A tryptophan, lying in a loop near leucines and a tyrosine, was the most distinctive residue at this site on the DUF4262 domain-containing protein of Brevundimonas sp. The binder was an antibody Fv, with VH and VL each numbered sequentially rather than by an antibody convention. All structures and changes in binding described here were calculated, and none was measured.

Target sequence: MQQAETAYEQKILDGVVEHGWWCTSVHDPRGDAPAFAYSIGFTHTLGQPEFIIFGLPGQLMHGVLWNVFRALKAGKRPEDGQRWSGLLDDYDCEIRRVHPSNVTPEYLNSAIWFHGAPEGQAQPLAVYQIVWPSLDNQFPWDDACPQSVRDAQPPLYLAAAH

Starting Fv: VH: QVQLVQSGAELKKPGASVKLSCKASGYNFLREAISWVKQATGQGLEWIGEIVFYFGQKYYNEKFKGRATLTADKSTSTAYMELRSLRSEDSAVYFCARETEDAYGFIWGTGTTVTVSS VL: DIQMTQSPSSLSASVGDRVTITCKASDHVFDYLAWYQQKPGQAPRLLISGASNLYTGVPSRFSGSGTGKDYTLTISSLQPEDFATYYCQQNYGYPITFGGGTKVEIK

Co-folded model of the target and the binder:
Amino acid sequence: MQQAETAYEQKILDGVVEHGWWCTSVHDPRGDAPAFAYSIGFTHTLGQPEFIIFGLPGQLMHGVLWNVFRALKAGKRPEDGQRWSGLLDDYDCEIRRVHPSNVTPEYLNSAIWFHGAPEGQAQPLAVYQIVWPSLDNQFPWDDACPQSVRDAQPPLYLAAAH
Amino acid sequence: QVQLVQSGAELKKPGASVKLSCKASGYNFLREAISWVKQATGQGLEWIGEIVFYFGQKYYNEKFKGRATLTADKSTSTAYMELRSLRSEDSAVYFCARETEDAYGFIWGTGTTVTVSS
Amino acid sequence: DIQMTQSPSSLSASVGDRVTITCKASDHVFDYLAWYQQKPGQAPRLLISGASNLYTGVPSRFSGSGTGKDYTLTISSLQPEDFATYYCQQNYGYPITFGGGTKVEIK
């Protein structure tokens, strides 16, 4: 495991030791971008990718990431485009592989630090985005999806715009 | 910024029910989750439960499960908490609350006083 | 359930004193900790979110610190308007729980 240089980094390490992972929540103080949360330590504890989710209340996003942790611990394995039940009541989510161009400090700063090797000392950090649907089960790529649901979920599974 | 406006004081007899309202106004109904908290006179704070407006998901403190019912009306941005089979120990101020933007704290409504007496 | 143990339950202090209130969680709450001020007849007021983040409009004499299970609210120079009850709260796990409160009385 990485060595901490800050108090926050030490909190992450302690969380991974005690609970198997840490949840980082991020918000835009200007309100221009949706809030998000991501996991740190699934790679260390389970040998599995990290997960990121956007645009829901913070406690709900934290709970969804806990449900992912439990599913992975029970043997579930992610593949791009899978529909997962059990993350939200009454709705499936689709998990999508985050494009490498979006594995950046803007979205995943503490997970990148925890992984420890941006220059390739370790394997590249694998990340999945948890994508939730509209109330009518329309995902952001569906024609009928409300714009508000699309705007809440930046599509990190697509290459970053230059 | 969401503001939380709560319904007025209630006087009830033991065995009755009460339904309290909490109207959320402001930004982004999609992201709202409303918690309910009890504070009896001279006592601390006790979480009752939470409802997520968008998906309608509900979480309850086990102490209140079976007596408390959380609902929401998305069209009016109003959360409700119904407490059944009232007893004198249910006399309290009941607050609704929402998460801060960073999701680490609560912003509180104005509170509703419920008095249960025979 | 994560229990929050707050101490002291009350204290008396003079204007200008440094006041420290502690909150111990029965399990790690990892930055999901807030501090509130409550005056009689009022709703709680958020002072600190995320263990150490001063909320907008809160005077800089308030600060939060701690990690894991052990958290502290500090008032660096107590003012007359700081007479109130203070609560800690975790929202790391359900059920959400609060400390028992600390009543700060001005001498």
């Amino acid at each position: 495991m990485q060595q901490a240089e800050t108090a926050y980094e030490q909190k992450i390490l302690d969380g991974v030791v005690e609970h198997g992972w840490w949840c980082t929540s991020v918000h835009d103080p200007r309100g221009d971008a949706p809030a998000f949360a991501y996991s740190i330590g699934f790679t260390h504890t389970l040998g599995q990718p990290e997960f990121i989710i956007f645009g829901l209340p913070g406690q709900l996003m934290h709970g969804v990431l806990w449900n992912v942790f439990r599913a992975l611990k029970a043997g579930k394995r992610p593949e791009d485009g899978q529909r997962w039940s059990g993350l939200l009541d009454d709705y499936d989510c689709e998990i999508r592989r985050v494009h490498p161009s979006n594995v950046t400090p803007e979205y995943l700063n503490s997970a990148i630090w925890f992984h420890g090797a941006p220059e390739g000392q370790a394997q590249p950090l694998a990340v999945y985005q948890i994508v939730w649907p509209s109330l009518d089960n329309q995902f952001p790529w569906d024609d009928a999806c409300p714009q508000s649901v699309r705007d809440a979920q930046p599509p990190l599974y697509l290459a970053a715009a230059h | 910024q969401v503001q939380l406006v709560q319904s007025g004081a209630e006087l009830k007899k033991p065995g009755a029910s009460v339904k309290l309202s909490c109207k959320a106004s402001g930004y982004n109904f999609l992201r709202e989750a409303i918690s309910w908290v009890k504070q009896a006179t001279g006592q601390g704070l006790e979480w009752i439960g939470e409802i997520v407006f968008y998906f309608g998901q509900k979480y309850y403190n086990e102490k209140f499960k079976g007596r408390a019912t959380l609902t929401a009306d998305k069209s009016t941005s109003t959360a409700y908490m119904e407490l059944r089979s009232l007893r004198s120990e249910d006399s309290a101020v009941y607050f609704c609350a929402r998460e801060t933007e960073d999701a680490y704290g609560f912003i509180w409504g104005t509170g509703t006083t419920v008095t249960v007496s025979s | 359930d994560i229990q929050m143990t707050q101490s002291p339950s009350s204290l008396s202090a003079s204007v200008g004193d440094r006041v420290t209130i502690t909150c111990k969680a029965s399990d790690h709450v990892f930055d999901y900790l807030a501090w509130y001020q409550q005056k009689p007849g009022q709703a709680p007021r958020l002072l600190i979110s995320g263990a150490s983040n001063l909320y907008t409009g809160v005077p800089s004499r308030f600060s939060g610190s701690g990690t894991g299970k052990d958290y502290t609210l500090t008032i660096s120079s107590l003012q007359p308007e700081d007479f109130a009850t203070y609560y800690c709260q975790q929202n790391y796990g359900y059920p959400i729980t609060f400390g028992g409160g600390t009543k700060v009385e001005i001498k």

That tryptophan, target W132, met VH CDR-H2. CDR-H3 lay beside target G58, Q59 and H27, while VL reached the region from K11 to S25 and the helix bearing H62 and W66. Each round was compared with the reference, the best design up to that point, initially the starting Fv.

## Round 1: CDR-H3 and CDR-L3

VH D102G/VL Y94F weakened predicted binding, and the pair was dropped. VH D102 had rested against target H27, and VL Y94 against Q59. The replacements removed an acidic side chain and a hydroxyl, but the variant could not be placed reliably on the target, so neither could be singled out.

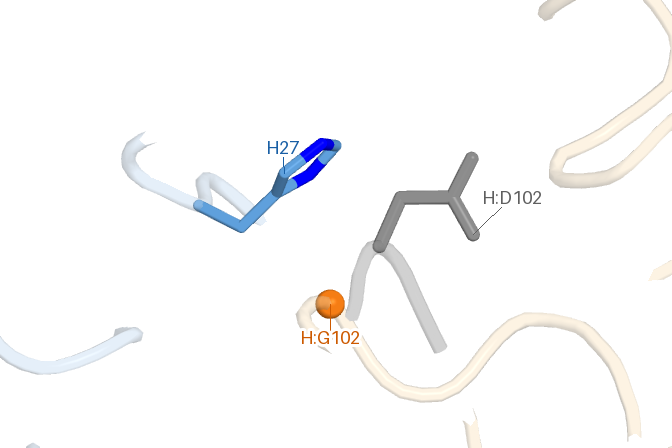
VH D102G is shown near target H27, with the old side chain gray, the new residue orange and the target blue. The close-ups each come from a single predicted structure, whose polar contacts are dashed; a bond that most other predictions lack is treated as absent in the text.

## Round 2: CDR-H2 and CDR-L1

With VH Y59L/VL D27S, predicted affinity fell, leaving the reference in place. VH Y59 had only grazed target L60, and VL D27 had sat near the similarly charged E18. Serine might have eased that repulsion, but the variant's position was uncertain and the old contacts did not explain the decline.

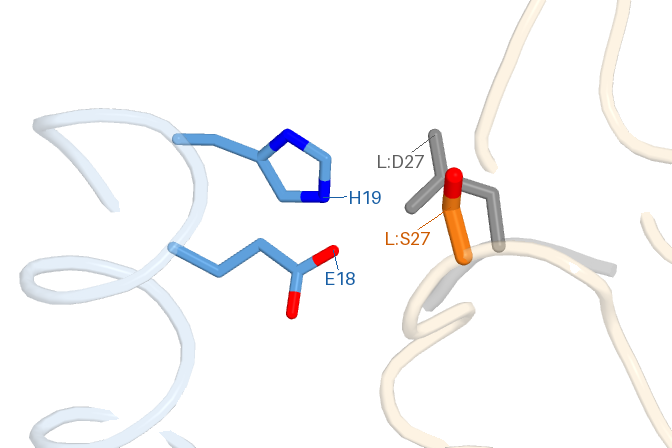
VL D27S is shown with target E18 and H19.

## Round 3: VH position 55

VH F55V gave a predicted loss and was discarded. In CDR-H2, the phenylalanine had nestled among target L56, L88, Y91 and W132. No dependable arrangement emerged for the variant. Valine is also hydrophobic, but its short, branched side chain probably could not span a patch that suited a broad aromatic ring.

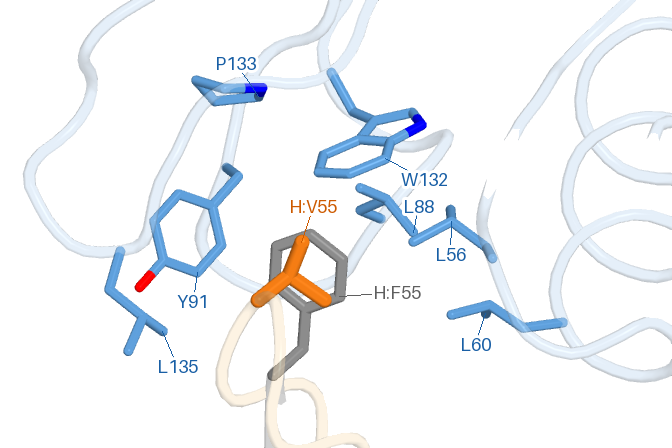
VH F55V is shown with target L56, L88, Y91, W132 and their neighbours.

## Round 4: CDR-H2 and CDR-H3

The modelled interaction got weaker with VH Y54D/E101Y, so the starting Fv remained the reference. VH Y54 had leaned on target W132 and L135, whereas VH E101 had merely brushed H27. Exchanging a ring for a small charged group beside nonpolar residues was a plausible cause, although the paired replacements and an unreliable model left this unproven.

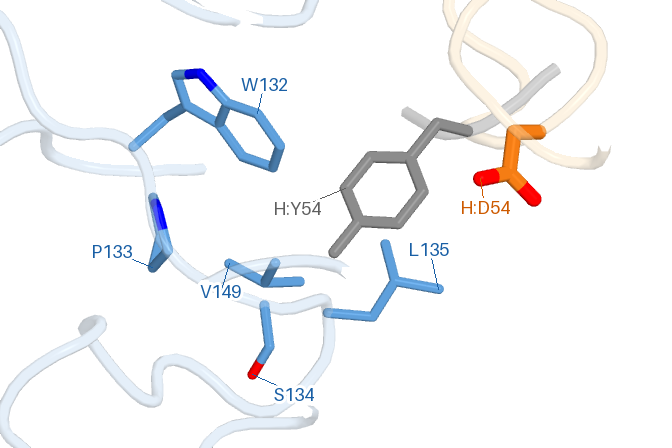
VH Y54D, laid onto the earlier design's pose, is shown with target W132, P133, S134, L135 and V149.

## Round 5: VH position 103

VH A103G strengthened predicted binding and became the reference. The CDR-H3 alanine had pressed against target G58, which glycine hardly reached, and VH R31 gained contact with L56. Removing the methyl group may have relieved crowding or let the loop settle differently.

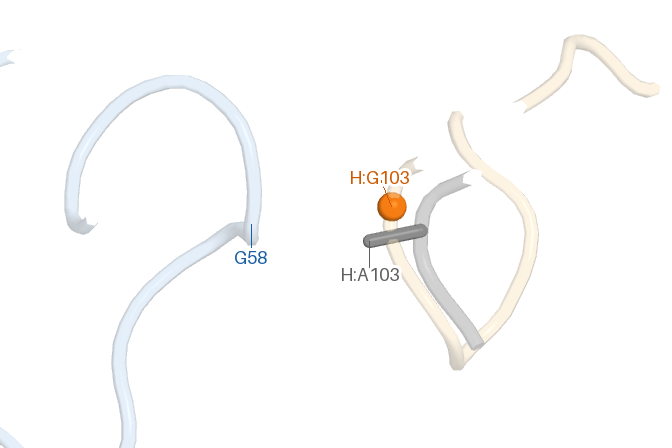
VH A103G is shown beside target G58.

## Round 6: VL position 30

VL F30S produced a large predicted gain and was carried forward. The CDR-L1 phenylalanine had touched target H19 and W22; serine kept only W22. Elsewhere, VH Q57 formed a hydrogen bond to the backbone of target D89, and VH E99 settled against P57 and G58, while VH R31 left G55 and VL T67 left K11. The bulky ring may have prevented the Fv as a whole from seating well.

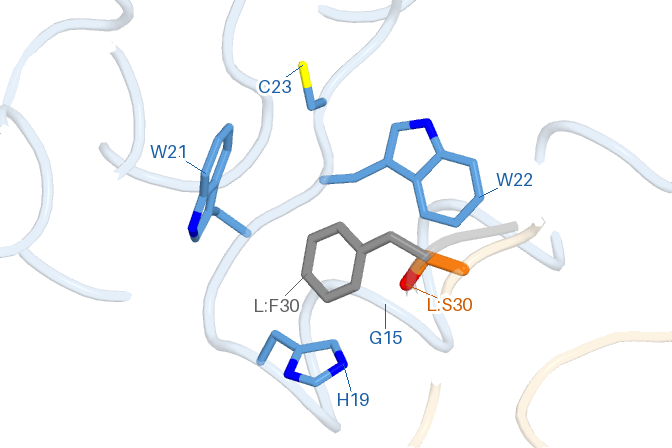
VL F30S is shown with target G15, H19, W21, W22 and C23.

## Round 7: VH position 33

Predicted affinity fell sharply with VH A33F, which was rejected. In CDR-H1, alanine had contacted target P57, and phenylalanine reached Q59 as well. VL T67 regained K11, but VL N91 lost its backbone hydrogen bond to Q59. The rigid ring may have been too large for this space, disturbing the neighbouring polar contact.

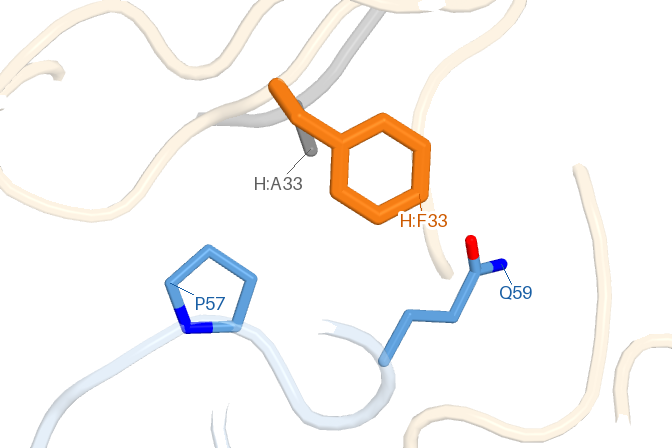
VH A33F is shown with target P57 and Q59.

## Round 8: VH positions 32 and 33

VH E32L/A33L raised predicted affinity, and both replacements entered the reference. VH position 32 only skimmed target P57 before and after. VH L33 reached P57 and Q59, as phenylalanine had, but spared the hydrogen bond from VL N91. VH E99 lost contact with G58, and VL Y92 lost its backbone hydrogen bond to H62. The smaller, more flexible leucine perhaps filled the space without crowding it, though removing the charge at position 32 could also have contributed.

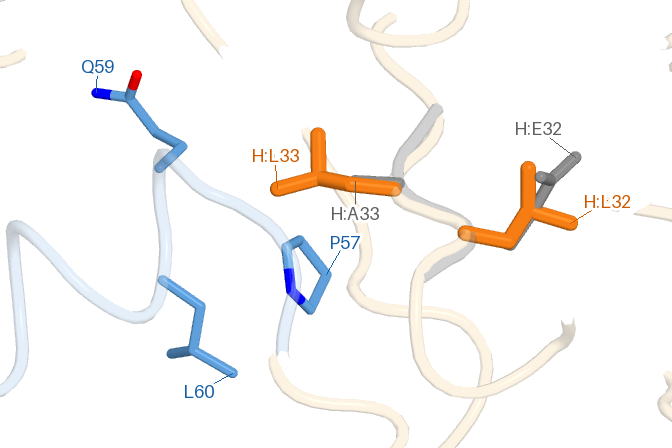
VH E32L/A33L is shown with target P57, Q59 and L60.

## Round 9: CDR-H1 and CDR-H2

VH L30A/Y54V brought a large predicted loss and was set aside. VH L30 had lain against target W132 and S148, while VH Y54 had touched L135 and hydrogen-bonded to its backbone. Neither shorter side chain held a lasting contact. The Fv shifted: VH F55 met target S148, V149 and A152, while VH R31 lost L56 and VH V52 lost L60. Together, the larger residues had apparently braced this side of the interface.

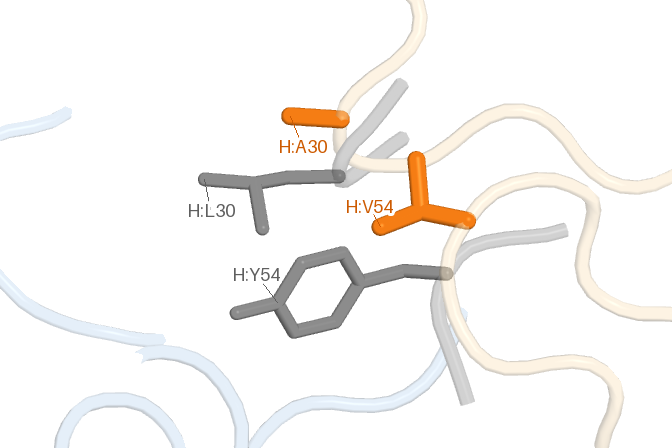
VH L30A/Y54V is shown with the old binder laid onto the new pose and no target residue close enough to be drawn.

## Round 10: VH positions 55 and 99

Predicted binding was much weaker with VH F55L/E99W, and the reference stood. VH L55 retained target L88 and Y91 but gave up L56, W132 and L135. VH W99 touched Q59, losing the glutamate's contact with P57 and its hydrogen bonds to the G58 and Q59 backbone. VH L30 and R31 lost contacts too, and gains elsewhere, including a hydrogen bond from VL H28 to E18, did not compensate. Reduced nonpolar coverage and lost hydrogen bonding could each have mattered.

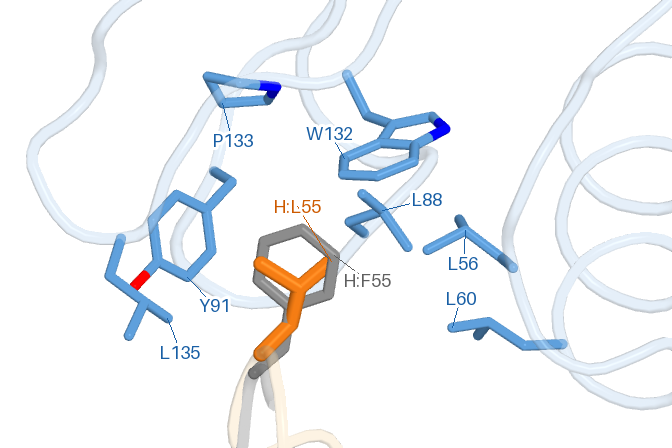
VH F55L is shown with target L56, L88, Y91, W132, L135 and their neighbours.

## Round 11: VL position 27

VL D27A left predicted affinity about the same and was not retained. Alanine removed the like charge near target E18 and made no persistent contact. The repulsion thus seemed unimportant, which hinted that VH Y59L had caused the loss in round 2, although the reference had since changed.

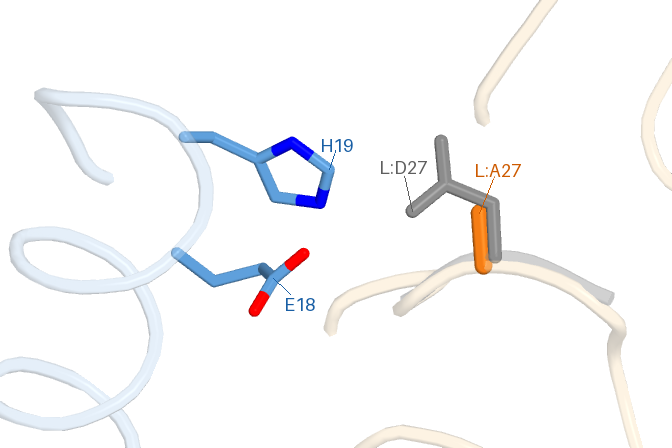
VL D27A is shown with target E18 and H19.

## Round 12: CDR-L1 and CDR-L3

With VL H28Y/Y92F, the modelled interaction was essentially unchanged, as was the choice of reference. VL Y28 preserved the histidine's contacts with target E18 and H19, including a main-chain hydrogen bond to H19. VL F92 still lay against H19, H62 and W66, though VL G66 lost its hydrogen bond to K11. Both positions appeared to accept a different ring.

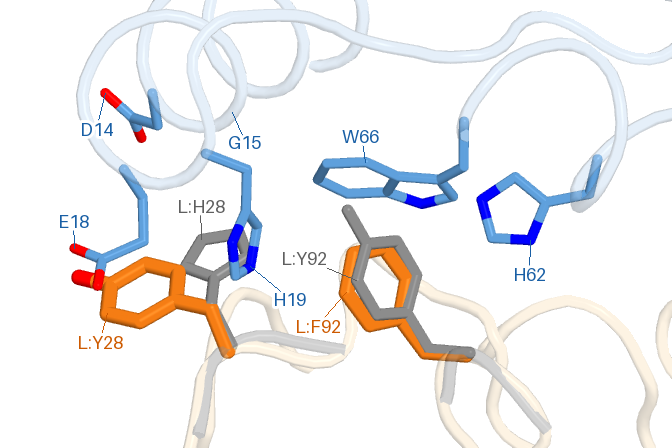
VL H28Y/Y92F is shown with target E18, H19, H62, W66 and nearby residues.

## Round 13: VH position 54

VH Y54F made little difference to predicted binding and was not adopted. Without the hydroxyl, the hydrogen bond to the target L135 backbone disappeared, but the ring kept L135 and also met W132. Given the losses in the pairs containing aspartate or valine here, the ring seemed more important than its hydroxyl.

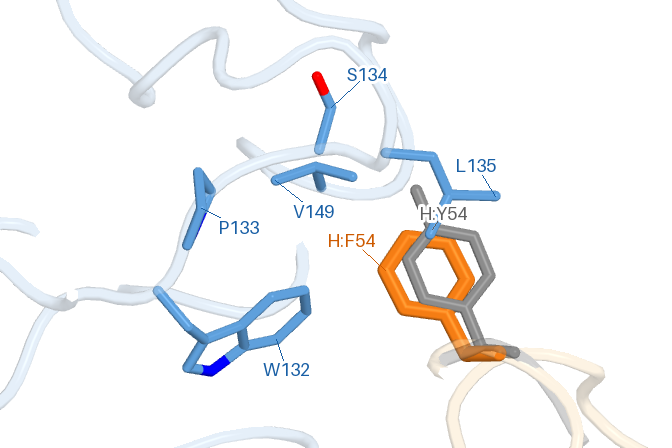
VH Y54F is shown with target W132, P133, S134, L135 and V149.

## Round 14: VH position 102

Predicted affinity held roughly level with VH D102L, so the reference was kept. Leucine extended the aspartate's contact with target H27 to S25 and V26, and VH Y54 gained S134. The charge was apparently dispensable, but the wider contact brought no predicted advantage.

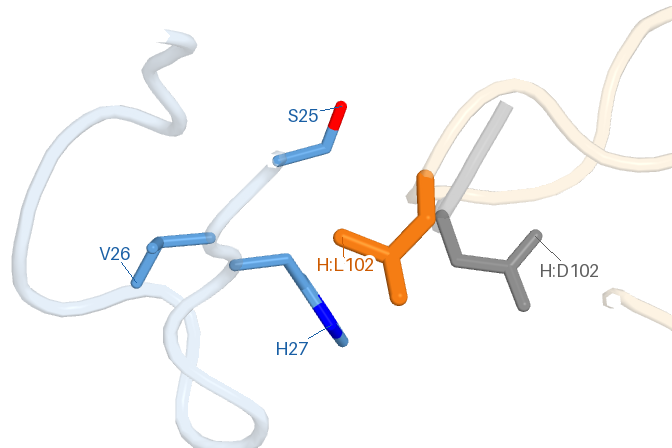
VH D102L is shown with target S25, V26 and H27.

## The resulting design

The best design was the round 8 reference, carrying VH E32L/A33L/A103G and VL F30S. Its predicted binding was far stronger than that of the starting Fv, and its interface was modelled with confidence.

Final Fv: VH: QVQLVQSGAELKKPGASVKLSCKASGYNFLRLLISWVKQATGQGLEWIGEIVFYFGQKYYNEKFKGRATLTADKSTSTAYMELRSLRSEDSAVYFCARETEDGYGFIWGTGTTVTVSS VL: DIQMTQSPSSLSASVGDRVTITCKASDHVSDYLAWYQQKPGQAPRLLISGASNLYTGVPSRFSGSGTGKDYTLTISSLQPEDFATYYCQQNYGYPITFGGGTKVEIK

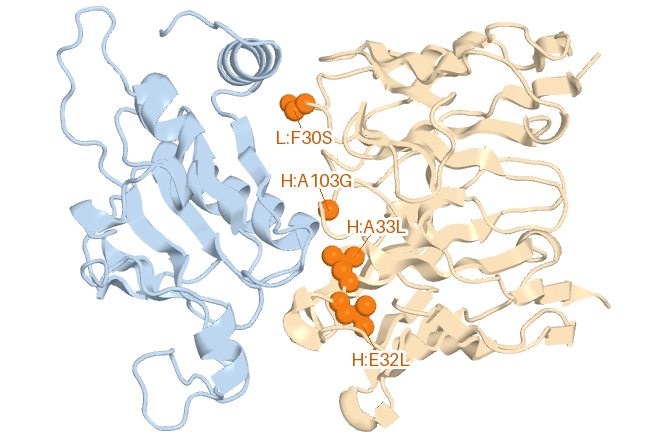
The final complex is shown with the target pale blue, the binder pale orange and side chains that differ from the start as orange spheres.

The predictions favored broad nonpolar coverage around target L56, L88, Y91, W132 and L135: phenylalanine at VH 55, an aromatic ring at VH 54 and probably leucine at VH 30. Near target P57 to Q59, they favored leucine at VH 33, paired with leucine at VH 32, and glycine at VH 103, with VH E99 and VL N91 supplying hydrogen bonds. Beside target W22, serine at VL 30 was strongly preferred to phenylalanine. VL 28 and 92 tolerated other rings, and the charges at VL 27 and VH 102 mattered little. The changes to avoid, by these predictions, were shrinking the CDR-H2 aromatics and placing bulky rings at VH 33, VL 30 or possibly VH 99.